The binder covers a patch of an Hpt domain-containing protein from Leptospiraceae. The patch takes in the acidic start of the target's chain, the oily face of its first helix, a turn midway along the sequence and the end of its last helix.

The target sequence: MNDPEDQAWLKDMIVSLLENMTVRMQNLTELVQSKEAKELQAELHQIKGVAANFGLAAMSKLVVEAEAKVKEGDIEGSVSLSIQVPPVWEETKKELQAKFK

The starting binder, 94 residues long: ESLAEQFLRHLQERVRRRARARGEEFDIDLRSLFSPEEFDRFASSMRRIFARALAASSPEEFFLPFRIAMEHFEAAVLGGGGPPDFAFFDELAN

This is the structural model for those sequences.
Amino acid sequence: MNDPEDQAWLKDMIVSLLENMTVRMQNLTELVQSKEAKELQAELHQIKGVAANFGLAAMSKLVVEAEAKVKEGDIEGSVSLSIQVPPVWEETKKELQAKFK
Amino acid sequence: ESLAEQFLRHLQERVRRRARARGEEFDIDLRSLFSPEEFDRFASSMRRIFARALAASSPEEFFLPFRIAMEHFEAAVLGGGGPPDFAFFDELAN
């Protein structure tokens, strides 16, 4: 049985995820350059929440560790991991977009 | 809000609509049917379903496990008055 509300719900959920993560990745990219610790920590916390909500395991591993390092005061260690996050998201994003061409 | 919470909110509206089509009201809060442990298990299965769906090669293949999950859950609550067997969602995530 086709239910258009189910399809619309799923599409809306994916669009919302893509829009939120676009903002998260833009912010993260700026913060790895500026190295503002408090702001980097807050952004990583947001990304961690999204990754956990959707089970994005590779991203979650990176941001959990990156958040822990900035909490310890190891900004450079956090940045080194944070740089790896946008490429992981790009791969997931491509997979999601291919499903809704 | 987690994937499982979003799914359950949508399912709540879906079940209410289906009951009304039969001339009935469905007033049970679906979240209330779970113990905390049952909800954690359900949420884990939903995340695994999403993760596996990311490997799908088409929109229909991506959507299918979510549709199956919704139909199974709805049948359990409208027919049996309780949540479905959680092992079903573990198998679906396979």

Nothing here is measured in a lab: every structure and every outcome is a computer prediction. Each variant is made from the baseline, the best design so far, and compared with it.

## Positions 7 and 47

Can I order F to M at position 7 and R to M at 47 without losing binding? No, predicted binding drops. Binder M7 still meets target W9, and M47 adds target A52 and N53 to the old contact with G55. Methionine may suit the flat tryptophan less well than a ring does, but the contacts don't explain the decline.

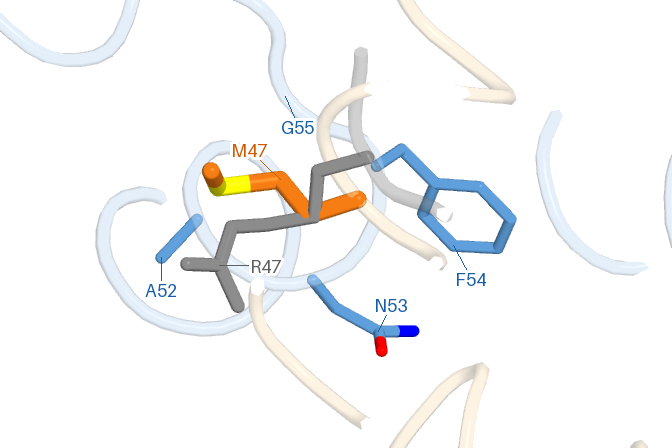
R to M at binder position 47 near target A52, N53 and G55, with the old side chain gray, the new one orange and target residues blue. In every panel, a dashed line is a polar contact in that particular model; some don't hold up in repeat predictions, and the text doesn't count them.

## Positions 50 and 71

How does binding shift with F to M at position 50 and E to L at 71? It is predicted to shift downward. Binder F50 lies against target M13, I14, F54 and L56, while M50 keeps only F54. Position 71 gives up just a glancing contact with target M1, so poorer filling of the oily patch is the likelier cause.

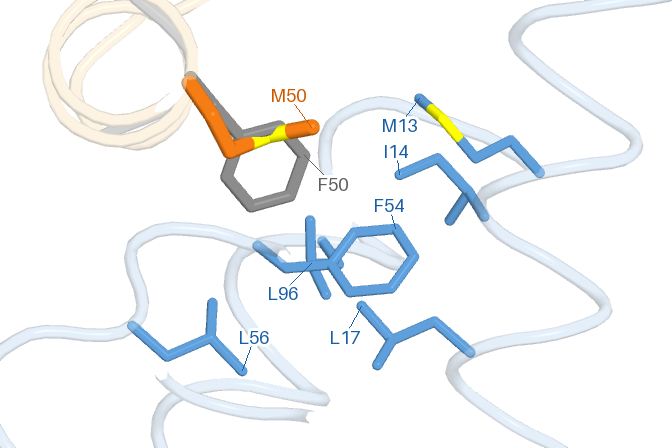
F to M at binder position 50, near target M13, I14, F54 and L56.

## Positions 10 and 62

Do H to Q at position 10 and F to R at 62 improve affinity? No, predicted affinity is far poorer, and the model cannot place the binder reliably. In the baseline, binder H10 hydrogen-bonds to target D6, and F62 nestles among target L10, I14, L96, K99 and F100. Putting a charge in those largely oily surroundings is probably costly.

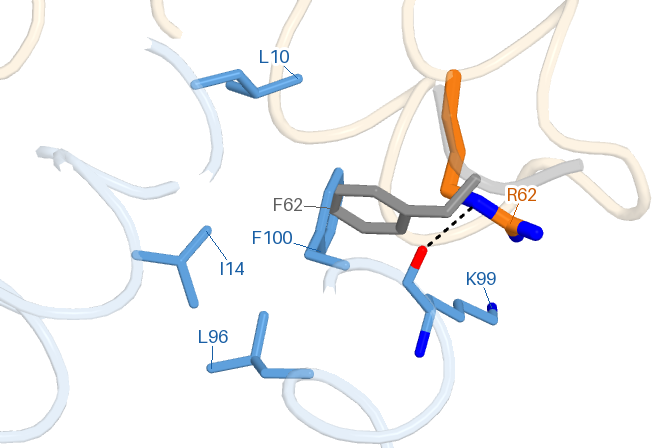
F to R at binder position 62, near target L10, I14, L96, K99 and F100.

## Positions 10 and 54

Is H to K at position 10 with L to H at 54 a gain or a loss? Seemingly a large loss, with no dependable modelled complex. Lysine lacks the ring that binder H10 sets against target E5, D6 and W9, and histidine is a polar substitute for L54 beside target L96. Either could be responsible.

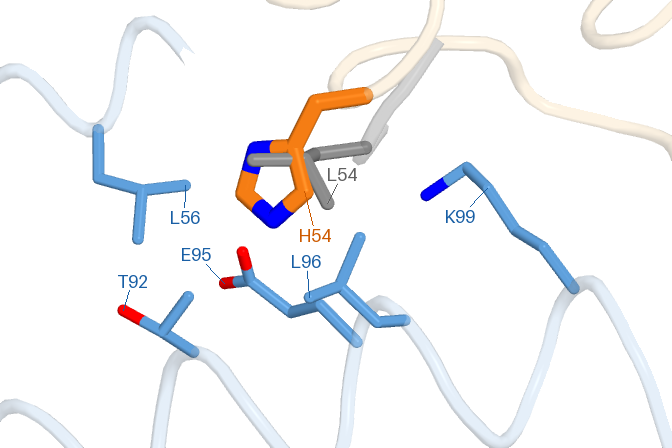
L to H at binder position 54, near target L96 and K99.

## Positions 7 and 18

Is the binder improved by F to E at position 7 and R to Q at 18? It appears not: predicted binding worsens sharply, and the arrangement becomes uncertain. An acid replaces the ring beside target W9, and neutral glutamine cannot keep binder R18's salt bridge to target D3.

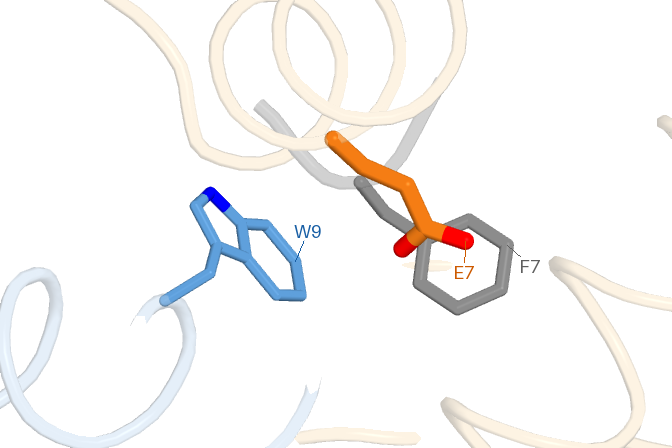
F to E at binder position 7, near target W9.

## Positions 47, 55 and 63

Are R to E at position 47, A to R at 55 and F to V at 63 harmful or helpful? Together they are harmful, the model predicts. Binder position 47 moves from target G55 to A52 and N53, while 55 still only brushes target K99. The smaller V63 keeps target L10 but loses D6 and Q7, which may contribute.

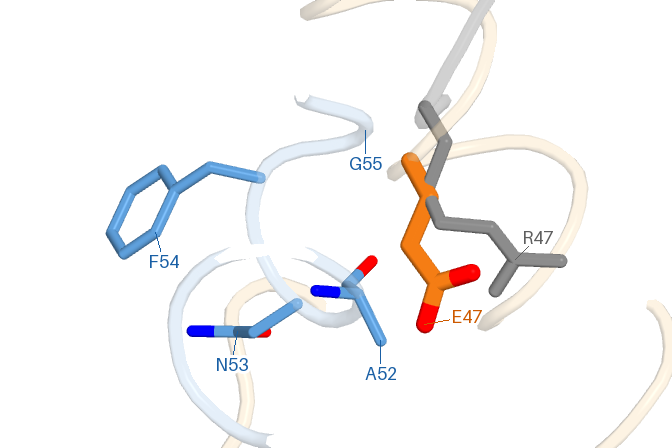
R to E at binder position 47, near target A52, N53 and G55.

## Positions 59, 63 and 70

Can I order P to A at position 59, F to V at 63 and M to R at 70 without losing binding? Yes, predicted binding improves greatly, and this becomes the baseline.

Binder M70 simply rests against target D6, whereas R70 forms salt bridges with D3 and D6, a natural match for this acidic stretch. Binder R14 switches from target D6 to E5, and R17 lets go of D3. Binder A59 touches target K99 more lightly than proline does, and V63 now reaches target N2, Q7, L10 and F100. Valine also appears in the previous, losing variant, so its value may depend on its neighbours.

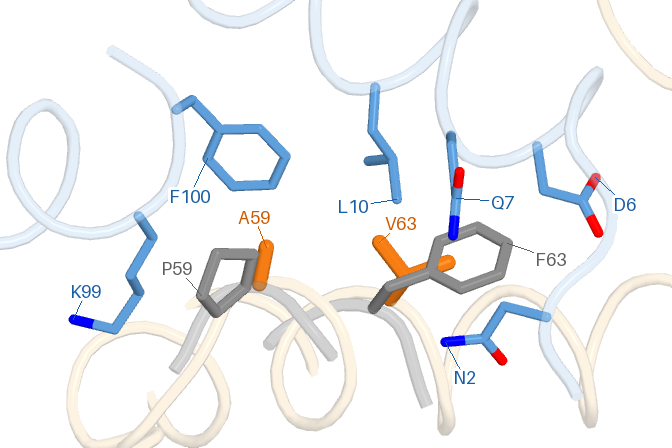
F to V at binder position 63 and P to A at 59, near target N2, Q7, L10, K99 and F100.

## Positions 50, 58 and 63

What happens to binding with F to V at position 50, S to E at 58 and V to T at 63? It falls steeply in the prediction, leaving no trustworthy placement. Valine is probably too short to replace the ring against target M13 and F54, and threonine brings a hydroxyl toward oily target L10 and F100. Binder S58 has only a faint contact with target K99 to lose.

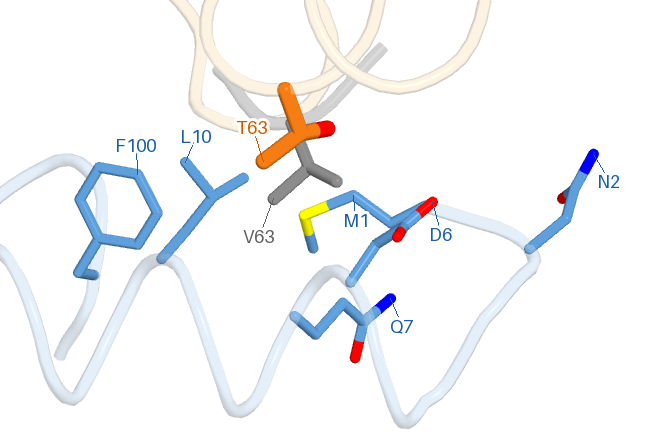
V to T at binder position 63, near target N2, Q7, L10 and F100.

## Positions 47 and 70

Do R to F at position 47 and R to H at 70 give better affinity? No, the expected affinity is much poorer, and the model settles on no convincing complex. Histidine is shorter than arginine and mostly uncharged, so it is unlikely to preserve the salt bridges to target D3 and D6. The new ring beside target F54 and G55 may also fit poorly.

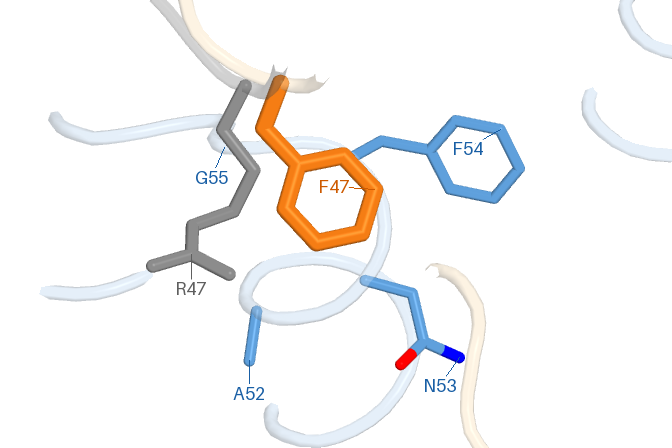
R to F at binder position 47 near target F54 and G55, with the variant laid onto the earlier design's pose.

## Positions 47 and 64

Is R to F at position 47 with L to T at 64 a gain or a loss? A large predicted loss. Binder F47 trades target G55 for N53, and binder L3 loses its backbone hydrogen bond to that same N53. Position 64 skims target N2 either way. With binder R70 intact this time, suspicion falls on the bulky ring.

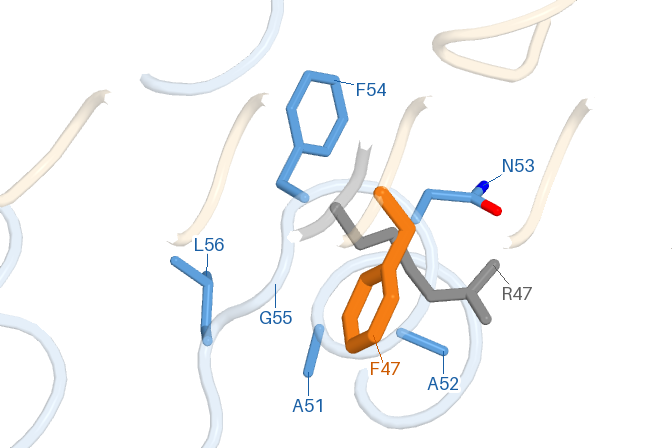
R to F at binder position 47, near target N53, F54 and G55.

## Positions 57 and 66

Do S to A at position 57 and F to N at 66 improve the binder? Apparently not: modelled binding is far worse. Position 57 stays at the fringe of target K99. Binder F66 spans target W9 and L10, but small, polar N66 reaches only L10, the likelier problem. Hydrogen bonds from binder H10 to target D6 and from L3 to N53 also disappear.

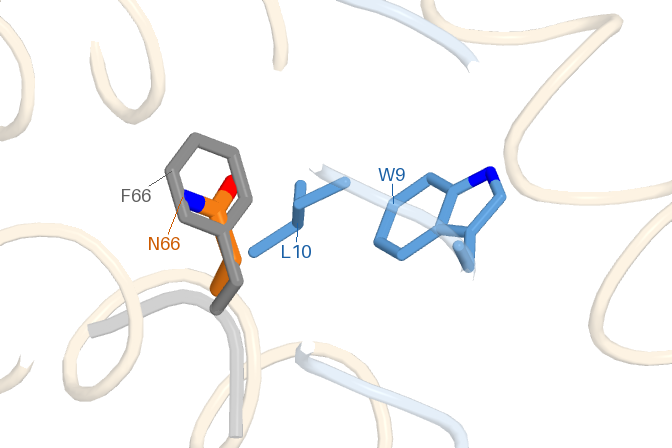
F to N at binder position 66, near target W9 and L10.

## Positions 47 and 53

Are R to E at position 47 and A to G at 53 harmful or helpful? Helpful, by prediction, and both join the baseline. Binder E47 keeps target G55 but releases F54, and position 53 still grazes target K99. Elsewhere, binder F50 picks up target I14, A59 settles against F100 and V63 reaches D6. The gain may come from a snugger overall fit, since E47 also features in an earlier loss.

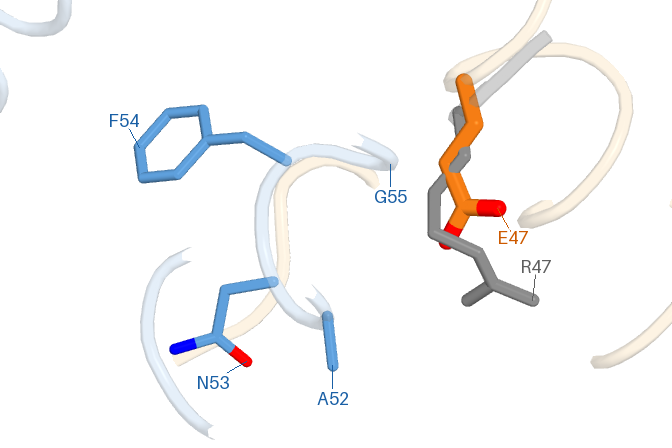
R to E at binder position 47, near target F54 and G55.

## Positions 1, 7 and 70

Can I safely order E to N at position 1, F to M at 7 and R to K at 70? No, binding is expected to drop heavily. Binder N1 stays marginal beside target N53, and M7 retains target W9. K70 bridges to target D6 but not D3, perhaps because lysine lacks arginine's broad charged tip. Binder F50 also slips off target M13 and I14, so the cause is unclear.

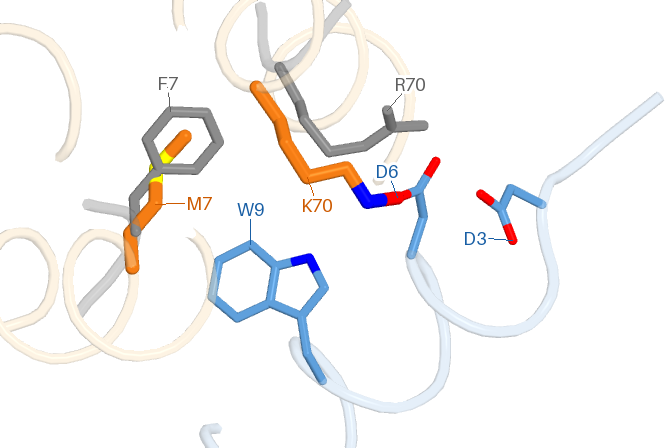
R to K at binder position 70 and F to M at 7, near target D3, D6 and W9.

## Positions 47, 54 and 66

Which way does binding move with E to M at position 47, L to N at 54 and F to Y at 66? Far downward, the model says. Binder N54 keeps the backbone hydrogen bond to target K99 but loses leucine's contacts with T92 and L96, plausibly for want of an oily side chain. Binder Y66 still covers target W9 and L10. M47 moves from target G55 to N53, and binder L3's backbone bond to N53 breaks.

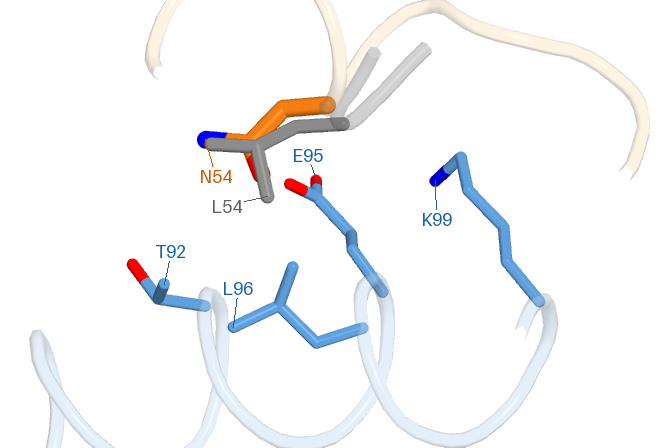
L to N at binder position 54, near target T92, L96 and K99.

## Positions 55 and 64

Do A to R at position 55 and L to A at 64 beat the baseline's affinity? Yes, predicted affinity is better, and both changes are kept. Binder R55 has no lasting contact with the target, and A64 only grazes target N2. However, binder R67 leaves target D6 and hydrogen-bonds to N2 and the backbone of M1. Trimming position 64 may give it room, though neither change is tested alone.

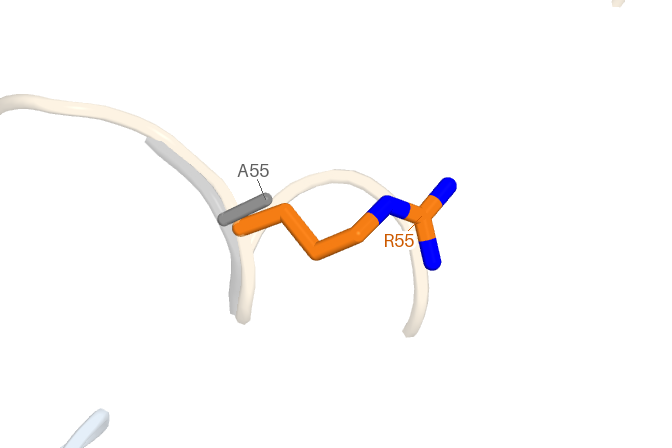
A to R at binder position 55, with no target residue close enough to be drawn.

## Positions 50, 62 and 63

Do F to I at position 50, F to V at 62 and V to A at 63 add up to a gain or a loss? A heavy loss in computed binding. Binder I50 keeps only target F54, V62 loses target I14 and L96, and A63 hardly reaches target N2, Q7 and L10. All remain hydrophobic, which suggests that size and shape matter too.

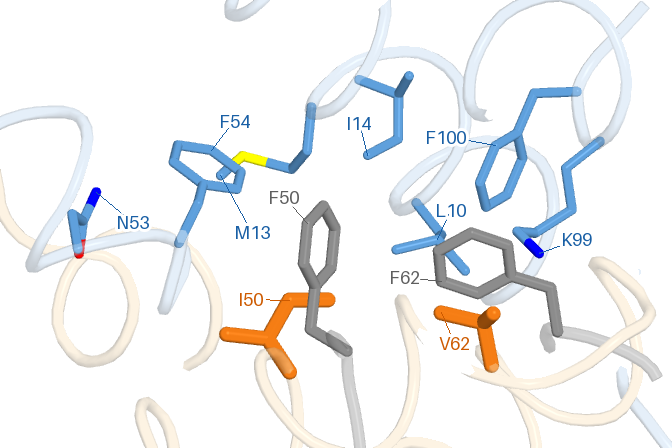
F to V at binder position 62 and F to I at 50, near target L10, M13, I14 and F54.

## Positions 59, 62 and 63

Is the binder improved by A to Y at position 59, F to M at 62 and V to S at 63? It appears not: predicted binding is about the same, so the baseline stays. Binder M62 gives up target L10, L96 and F100. Y59, though, covers target L10 and F100 and hydrogen-bonds to the backbone of Q7 and K11, while S63 bonds to target Q7. The new ring may make up for the lost one.

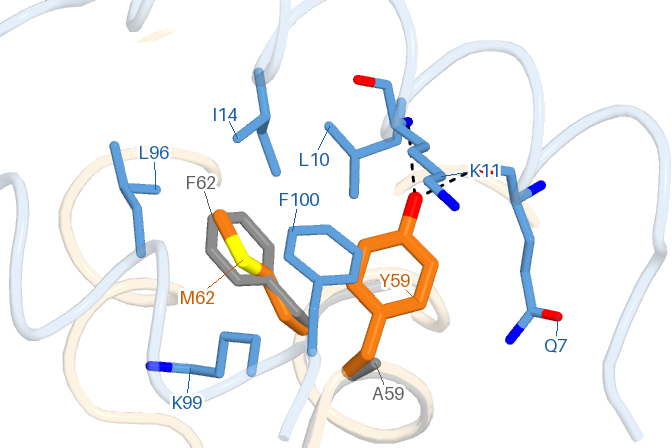
A to Y at binder position 59 and F to M at 62, near target Q7, L10, K11 and F100.

## What this target wants

The best design carries E47, G53, R55, A59, V63, A64 and R70, and its predicted binding is far better than the start's, with a confidently modelled interface.

Its sequence: ESLAEQFLRHLQERVRRRARARGEEFDIDLRSLFSPEEFDRFASSMERIFARGLRASSAEEFVAPFRIAREHFEAAVLGGGGPPDFAFFDELAN

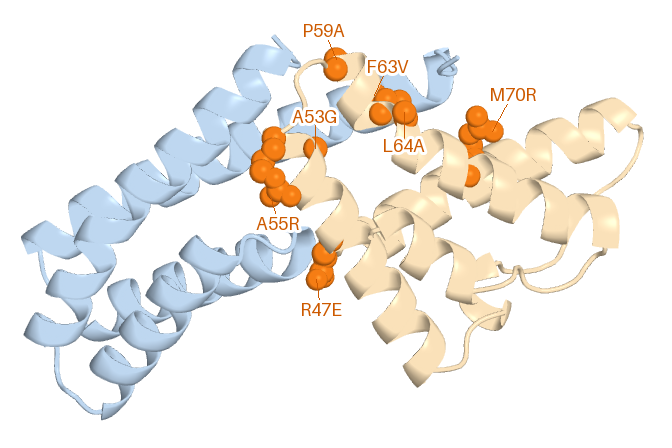
The final complex, with the target pale blue, the binder pale orange and side chains that differ from the start as orange spheres.

Because the changes come in groups, the lessons for single positions are inferences. The predictions favor a large hydrophobic centre: binder F50 against target M13, I14, F54 and L56, F62 between the target's first and last helices, F7 and F66 by target W9, and L54 by target L96. Shrinking these or making them polar generally goes with losses, although M62 is tolerated alongside Y59 and S63.

At the target's acidic end, the predictions favor arginine at binder position 70 over histidine or lysine, with H10 bonding to target D6, R14 and R17 meeting target E5, and R67 reaching target M1 and N2. Compact residues at binder positions 59, 63 and 64 suit this arrangement. At binder position 47, the predictions favor staying against target G55 and avoiding phenylalanine or methionine, preserving the nearby backbone bond between binder L3 and target N53.